Nanobody variants against a bacterial HTH araC/xylS-type domain-containing protein

The target is a bacterial HTH araC/xylS-type domain-containing protein, possibly just one domain of it: MITNIRTLYAPVQPTVKQTASNVSYVEFLPDAKLQPLIYCYWQLKTTEKLNEEFIYRVVADGCIDIYFELDNPHNSYVMGFCKQYTEFPLENSFNYVGVRFLPTMFPQLFGISAIELSDRFEELRSVIPSTSIFIANNLTEKLSPKQIKETLDRYFLKRLSEITFNNDIRLYGAIEIILNKSGAINIETELDTGISPRQLRRLFEFYIGDTAKTFNKIVRFQQILQAKPSQQSLKGNKLFLENGYYDQAHFIKEFKNLYGITPGKAF

The starting nanobody, numbered sequentially along the chain: QVQLVESGGGLVQPRGSLRLSCAASGFNLFLAYMSWYRQAPGKEREMVSTIKMGDGTTNYSDSVKGRFTISRDNAKNTVYLHMNSLKPEDTAVYYCNAGTRGSGPWGQGTQVTVSS

A model of the two together, with the target as the first chain:
Amino acid sequence: MITNIRTLYAPVQPTVKQTASNVSYVEFLPDAKLQPLIYCYWQLKTTEKLNEEFIYRVVADGCIDIYFELDNPHNSYVMGFCKQYTEFPLENSFNYVGVRFLPTMFPQLFGISAIELSDRFEELRSVIPSTSIFIANNLTEKLSPKQIKETLDRYFLKRLSEITFNNDIRLYGAIEIILNKSGAINIETELDTGISPRQLRRLFEFYIGDTAKTFNKIVRFQQILQAKPSQQSLKGNKLFLENGYYDQAHFIKEFKNLYGITPGKAF
Amino acid sequence: QVQLVESGGGLVQPRGSLRLSCAASGFNLFLAYMSWYRQAPGKEREMVSTIKMGDGTTNYSDSVKGRFTISRDNAKNTVYLHMNSLKPEDTAVYYCNAGTRGSGPWGQGTQVTVSS
């Protein structure tokens, strides 16, 4: 049985605030049978045409995403595992819909190595032509959010019925340890998997897209985002020591790499 | 901290060729439309060419169609303008812009001069 990662990991993308912009970001759940594989469907769109360019910041979340332009669904893409934040300049009007896969689940569903996509942004038709064709032929901006969900659910439920999961207990045991500790471990000294570091690296590269150490860093970063610390908590030592950081300078440096701004500015 | 930097301008003879480059730092251009504009002395800035970085779809003004080619290298976060069959009326400062309407960030420009 594959470990239910959803019960242990709830990654967030926090950079679009509904009350402050003419840009909407929403997340909605897939069918219950898909929830162990797909964290969410999401939509990023302008609510009215903007007067200036919008810079979309994407924080590190350890996930692989498929996404497309709902008003021109022939334009579909994949975003691989990223070990740092990314900023995208967007036009003054846009409507993106996406599928966020839980860690390991994109390779399980498509049979494609995650490391091949890491730190990359590719046209979907170059990676999974069949999914690109499905999106182009079945998604339009005439669909309601409910109809978008139902269309995506139908497609992914069919794909799910056609695959056999690799339940490698060494891989999922390691992931479970990292997630249960919320990334507050030293991988080199505290992660005992019963296999060589080289074998573990191969599993993580294929299924996650990077090393166990990099994934651990993203998990503890995501724990900080979920905690939503106060400005007072950010000044103290308790927050970052409890989450596995050596000191405040280490915390700030790693946070900036994964979010793109300091913790004080983010919260 | 976000910068677009043009290079490759210079003095060239009529019917000559140049390649302009525009590199970005601080942004990932994958989802952007990138454009080249030009401005001759005493004239308004005009669009030359546009590319969608993600899928490579291009557009050209009528004045350069067939002579200029826009291209991209997403791995280098860079857009190029290959200019062939240059004419004296192509003399201008060439600017890179993130967007299709001139609203995004601009580079500082690179001078292209076609001698008569």

All structures and outcomes here were predicted by computer, and none was measured in an assay.

Variant 1. G26N in CDR1 and T100R in CDR3 together outperformed the starting design in silico. Binder position 26 only grazed target E87, whether it was glycine or asparagine. T100 had hydrogen-bonded to target E91, and R100 made a salt bridge to that glutamate along with a backbone hydrogen bond. Binder F27 also gained packing against target E87. Pairing a long, positive side chain with an acidic one seemed the likeliest source of the gain, although neither replacement was tried alone. Both were carried forward, and this variant became the current lead.

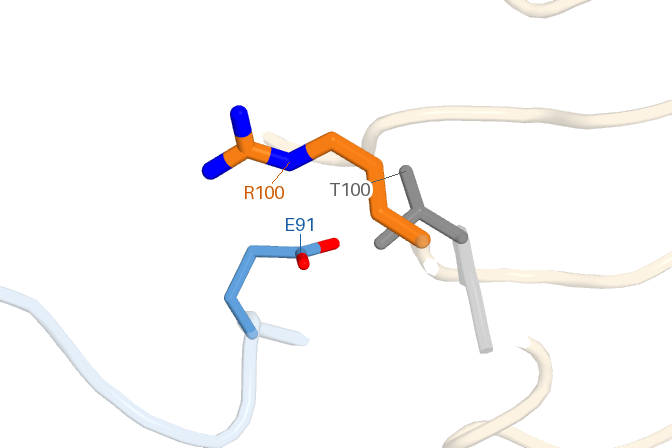
T100R beside target E91, with the old side chain in gray, the new one in orange and the target in blue. The close-ups each come from a single predicted structure, whose polar contacts are dashed; the text counts only contacts that most of the models share.

Variant 2. With F30N in CDR1, predicted affinity was far lower than for the current lead. Binder F30 had rested against target Y77, F121 and E122, a largely aromatic patch well suited to a phenyl ring. The asparagine variant could not be placed on the target with confidence, so it offered no new contacts to interpret. A small polar amide presumably could not stand in for that broad nonpolar surface, and F30 stayed.

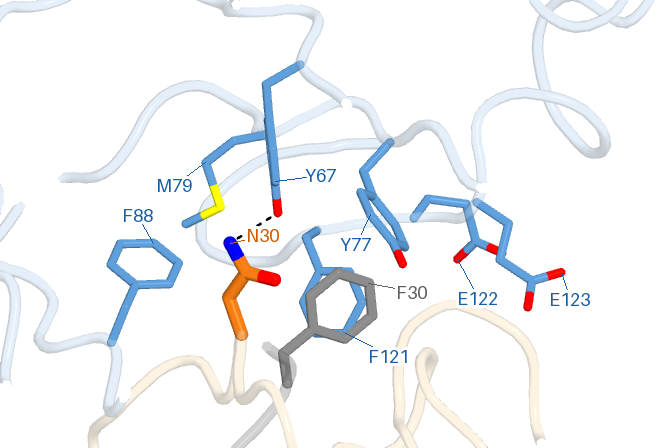
F30N with target Y67, Y77, M79, F88, F121, E122 and E123.

Variant 3. The CDR1 pair F30T and Y33R underperformed the current lead in silico by a wide margin. T30 still touched target F121 but lacked the phenylalanine's contacts with Y77 and E122. R33 packed against target E91, as the tyrosine had, and added a salt bridge, while binder A32 picked up packing on target P89. These additions did not rescue the variant. Given variant 2, losing the ring at position 30 was the natural suspect, but the effect of Y33R could not be separated out. Neither replacement was kept.

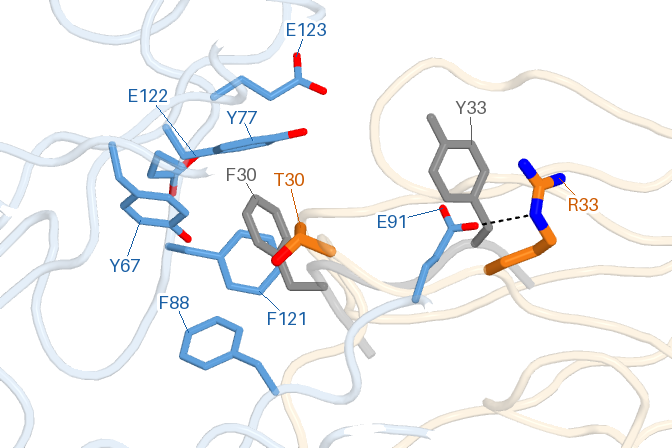
F30T and Y33R with target Y67, Y77, F88, E91, F121, E122 and E123.

Variant 4. L31F, also in CDR1, gave a much lower predicted affinity than the current lead. Binder L31 had nestled among target Y67, Y77, F88, L90 and Y96, and with phenylalanine there no reliable binding pose emerged. An aromatic ring might look like a good match for such neighbours, but it is larger, flatter and stiffer than leucine. The pocket probably selected for shape as well as hydrophobicity, and leucine was retained.

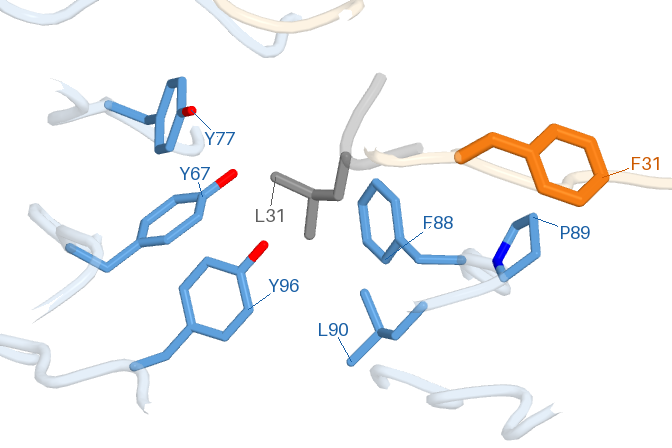
L31F laid onto the earlier design's pose, among target Y67, Y77, F88, P89, L90 and Y96.

Variant 5. Combining F30Y in CDR1 with G99L in CDR3 left predicted affinity far below that of the current lead. Binder F30 had covered target Y77, F121 and E122, whereas G99 had only brushed target E91. The variant's placement was too uncertain to assign new contacts. Tyrosine added a hydroxyl to a packed ring, and leucine put bulk where a glycine may have given the loop flexibility. Either could have done the damage, and both were dropped.

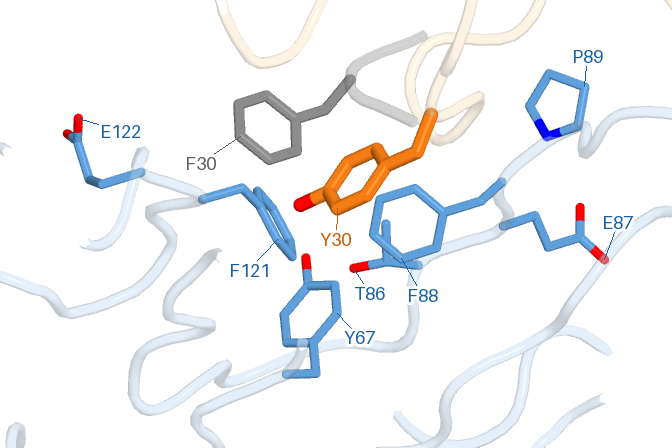
F30Y laid onto the earlier design's pose, near target Y67, T86, E87, F88, P89, F121 and E122.

Variant 6. F30I with L31F underperformed heavily in silico against the current lead. The original CDR1 pair had jointly covered the target's aromatic patch, both touching Y77, and the new pair yielded no trustworthy pose. Both positions stayed hydrophobic, but the ring effectively moved along by one residue. L31F had already been very costly alone, so this said little about isoleucine at position 30, except that it did not compensate. The lead was unchanged.

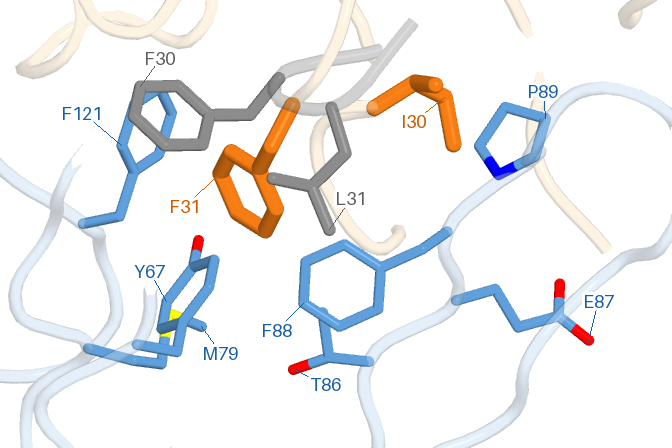
L31F and F30I with target Y67, M79, T86, E87, F88, P89 and F121.

Variant 7. Predicted affinity fell sharply from the current lead's with F27W in CDR1. Binder F27 had lain against target I55, E87 and P89, where its ring could meet the nonpolar side chains of the isoleucine and proline. The tryptophan variant had no dependable pose. Its larger indole may not have fitted that space, or may have shifted the neighbouring CDR1 residues. Phenylalanine was kept.

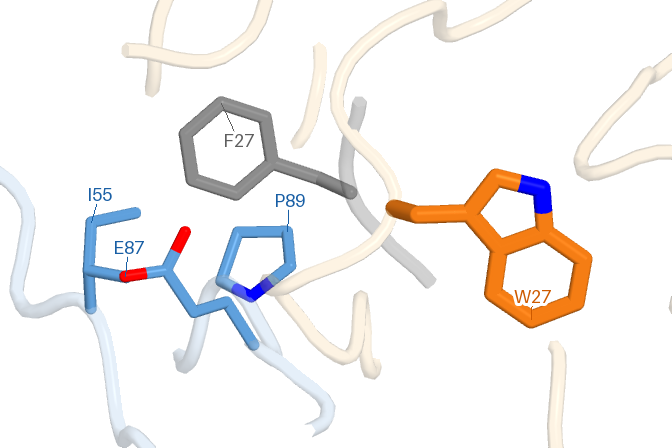
F27W laid onto the earlier design's pose, beside target I55, E87 and P89.

Variant 8. D55S in CDR2 outperformed the current lead in silico. Binder D55 had made only glancing contact with target N75, E123 and R125, whereas S55 formed a hydrogen bond to N75. Binder F30 also gained packing against target F88. The aspartate had formed no salt bridge with R125 and sat near the like charge of E123, so a small neutral hydroxyl plausibly suited this spot better. This variant, carrying G26N, T100R and D55S, became the current lead.

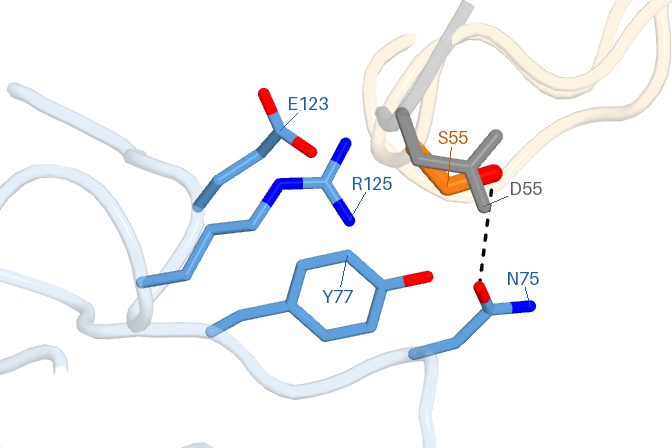
D55S with target N75, Y77, E123 and R125.

Variant 9. F30Y alone in CDR1 brought predicted affinity far below that of the new lead. Binder F30 had by now been packing against target Y77, F88, F121 and E122, and the tyrosine version could not be positioned convincingly. A single added hydroxyl was therefore enough for a large loss, which suggested that G99L was not needed to explain variant 5. The site may have lacked room or a hydrogen-bonding partner for that group. F30 remained.

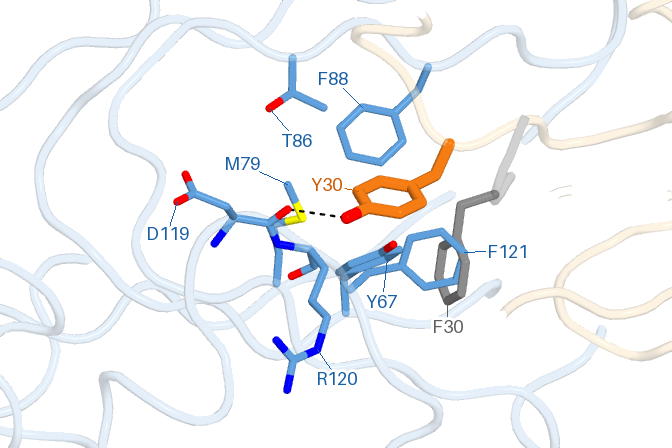
F30Y with target Y67, M79, T86, F88, D119, R120 and F121.

Variant 10. F30L in CDR1 greatly underperformed the current lead in silico. L30 preserved the contacts with target Y77, F121 and E122 but lost the one with F88. Elsewhere, packing on target P89 passed from binder V2 in the framework to A98 in CDR3. Binder G104 gained a backbone hydrogen bond to target E53, and binder R101 came close to the like charge of target K49. The missing ring and that possible repulsion may both have contributed, though these modest contact changes did not fully explain so large a drop. The replacement was discarded.

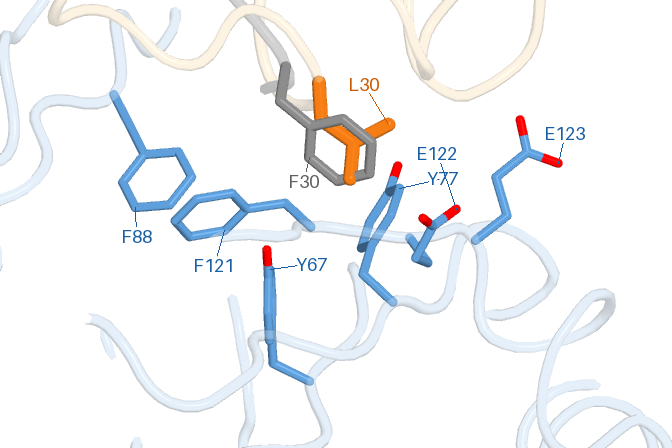
F30L with target Y67, Y77, F88, F121, E122 and E123.

Variant 11. For F30Y plus L31I in CDR1, predicted affinity was again much lower than the current lead's. No credible pose replaced the original packing of binder F30 and L31 around target Y77 and F88. Isoleucine is the same size as leucine but branches nearer the backbone, which could alter its fit in the pocket. Since F30Y alone had caused a large loss, however, L31I could not be judged from this variant. Neither was carried forward.

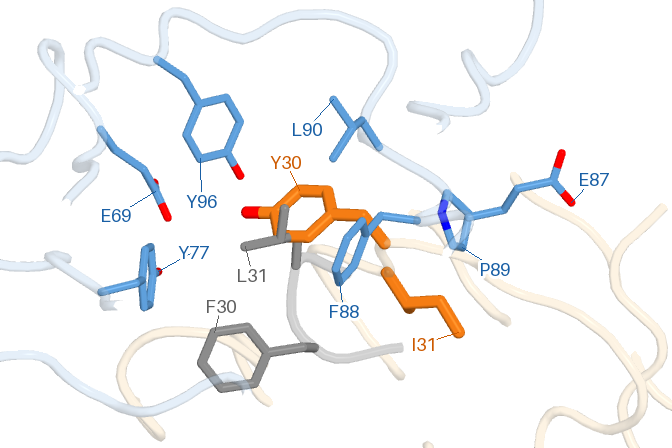
F30Y and L31I laid onto the earlier design's pose, with target E69, Y77, E87, F88, P89, L90 and Y96.

Variant 12. L31G in CDR1 underperformed the current lead in silico, and severely. It removed the side chain that had reached target Y67, Y77, F88, L90 and Y96, and the complex could no longer be modelled with confidence. Glycine would be expected to leave that pocket empty and loosen the loop. Together with variant 4, this suggested that the pocket needed filling by something close to leucine's size, so L31 stayed.

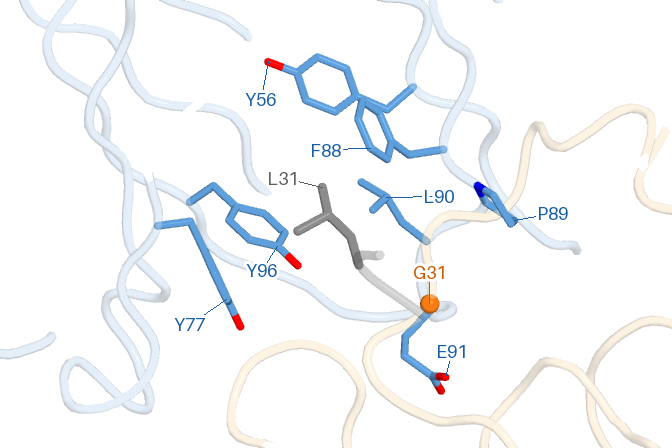
L31G laid onto the earlier design's pose, with target Y56, Y77, F88, P89, L90, E91 and Y96.

Variant 13. N28I and A32I, both in CDR1, gave far lower predicted affinity than the current lead. Binder N28 had packed against target T86, F88 and F121 and shared a backbone-to-backbone hydrogen bond with E87, while A32 had only skimmed target P89. The variant's pose was unresolved. Isoleucine could in principle keep the backbone bond, but its branching might have distorted the loop at position 28 or crowded position 32. The two effects could not be separated, and both replacements were dropped.

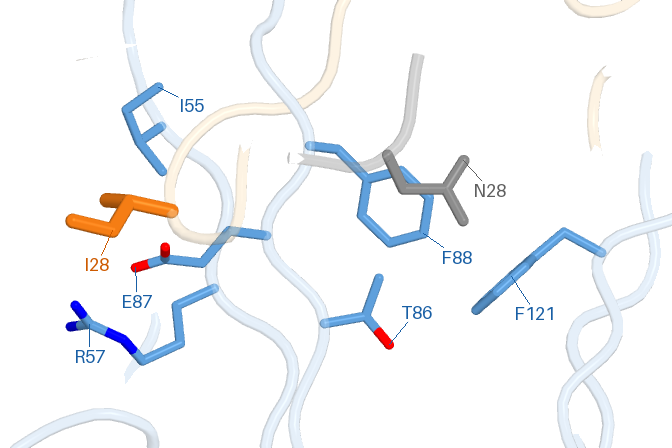
N28I laid onto the earlier design's pose, with target I55, R57, T86, E87, F88 and F121.

Variant 14. F27Y together with A32Y in CDR1 substantially underperformed the current lead in silico. Binder F27 had packed on target I55, E87 and P89, with A32 lightly touching that same proline, and the double tyrosine variant produced no clear pose. Both replacements added bulk near P89, so crowding was plausible and would agree with the F27W result. Neither was tested alone, and neither was kept.

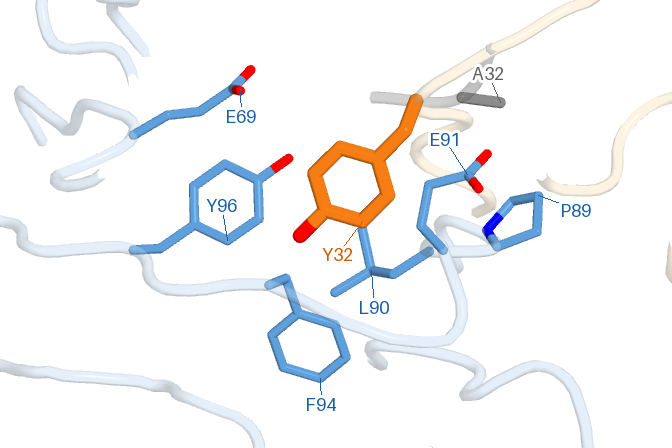
A32Y laid onto the earlier design's pose, with target E69, P89, L90, E91, F94 and Y96.

The best design overall was variant 8, with G26N, D55S and T100R. Its predicted affinity was far higher than the starting nanobody's, although its modelled interface was only moderately confident.

Final sequence: QVQLVESGGGLVQPRGSLRLSCAASNFNLFLAYMSWYRQAPGKEREMVSTIKMGSGTTNYSDSVKGRFTISRDNAKNTVYLHMNSLKPEDTAVYYCNAGRRGSGPWGQGTQVTVSS

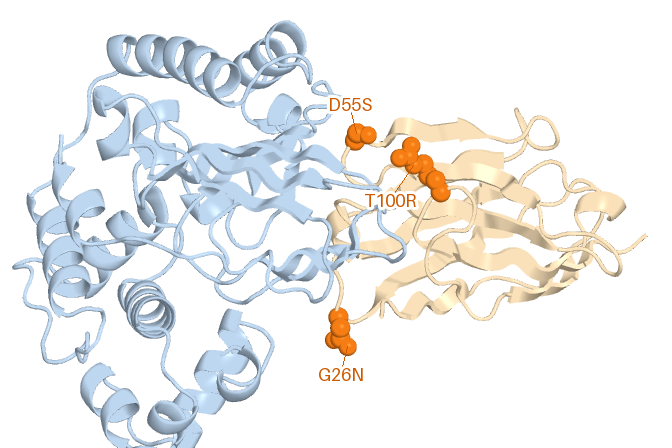
The whole final complex, with the target in pale blue, the binder in pale orange and the side chains that differ from the start as orange spheres.

Against this target, the predictions favored a closely fitted CDR1. That meant phenylalanine at binder position 27 against target I55 and P89, phenylalanine at 30 against Y77, F88 and F121, and leucine at 31 in the pocket lined by Y67, Y77, F88, L90 and Y96. Binder N28 held the backbone link to target E87, although it was never replaced alone.

Around that core, the predictions favored polar side chains matched to their partners: a small neutral hydroxyl at binder position 55 for target N75, and arginine at 100 for target E91, the latter supported only in combination with G26N. Binder K52, never varied, paired with target E69 and hydrogen-bonded to Y96. The changes to avoid, by these predictions, were a larger ring at 27, removal or hydroxylation of the ring at 30, and a ring or glycine at 31. Even conservative replacements in that core were predicted to be very costly.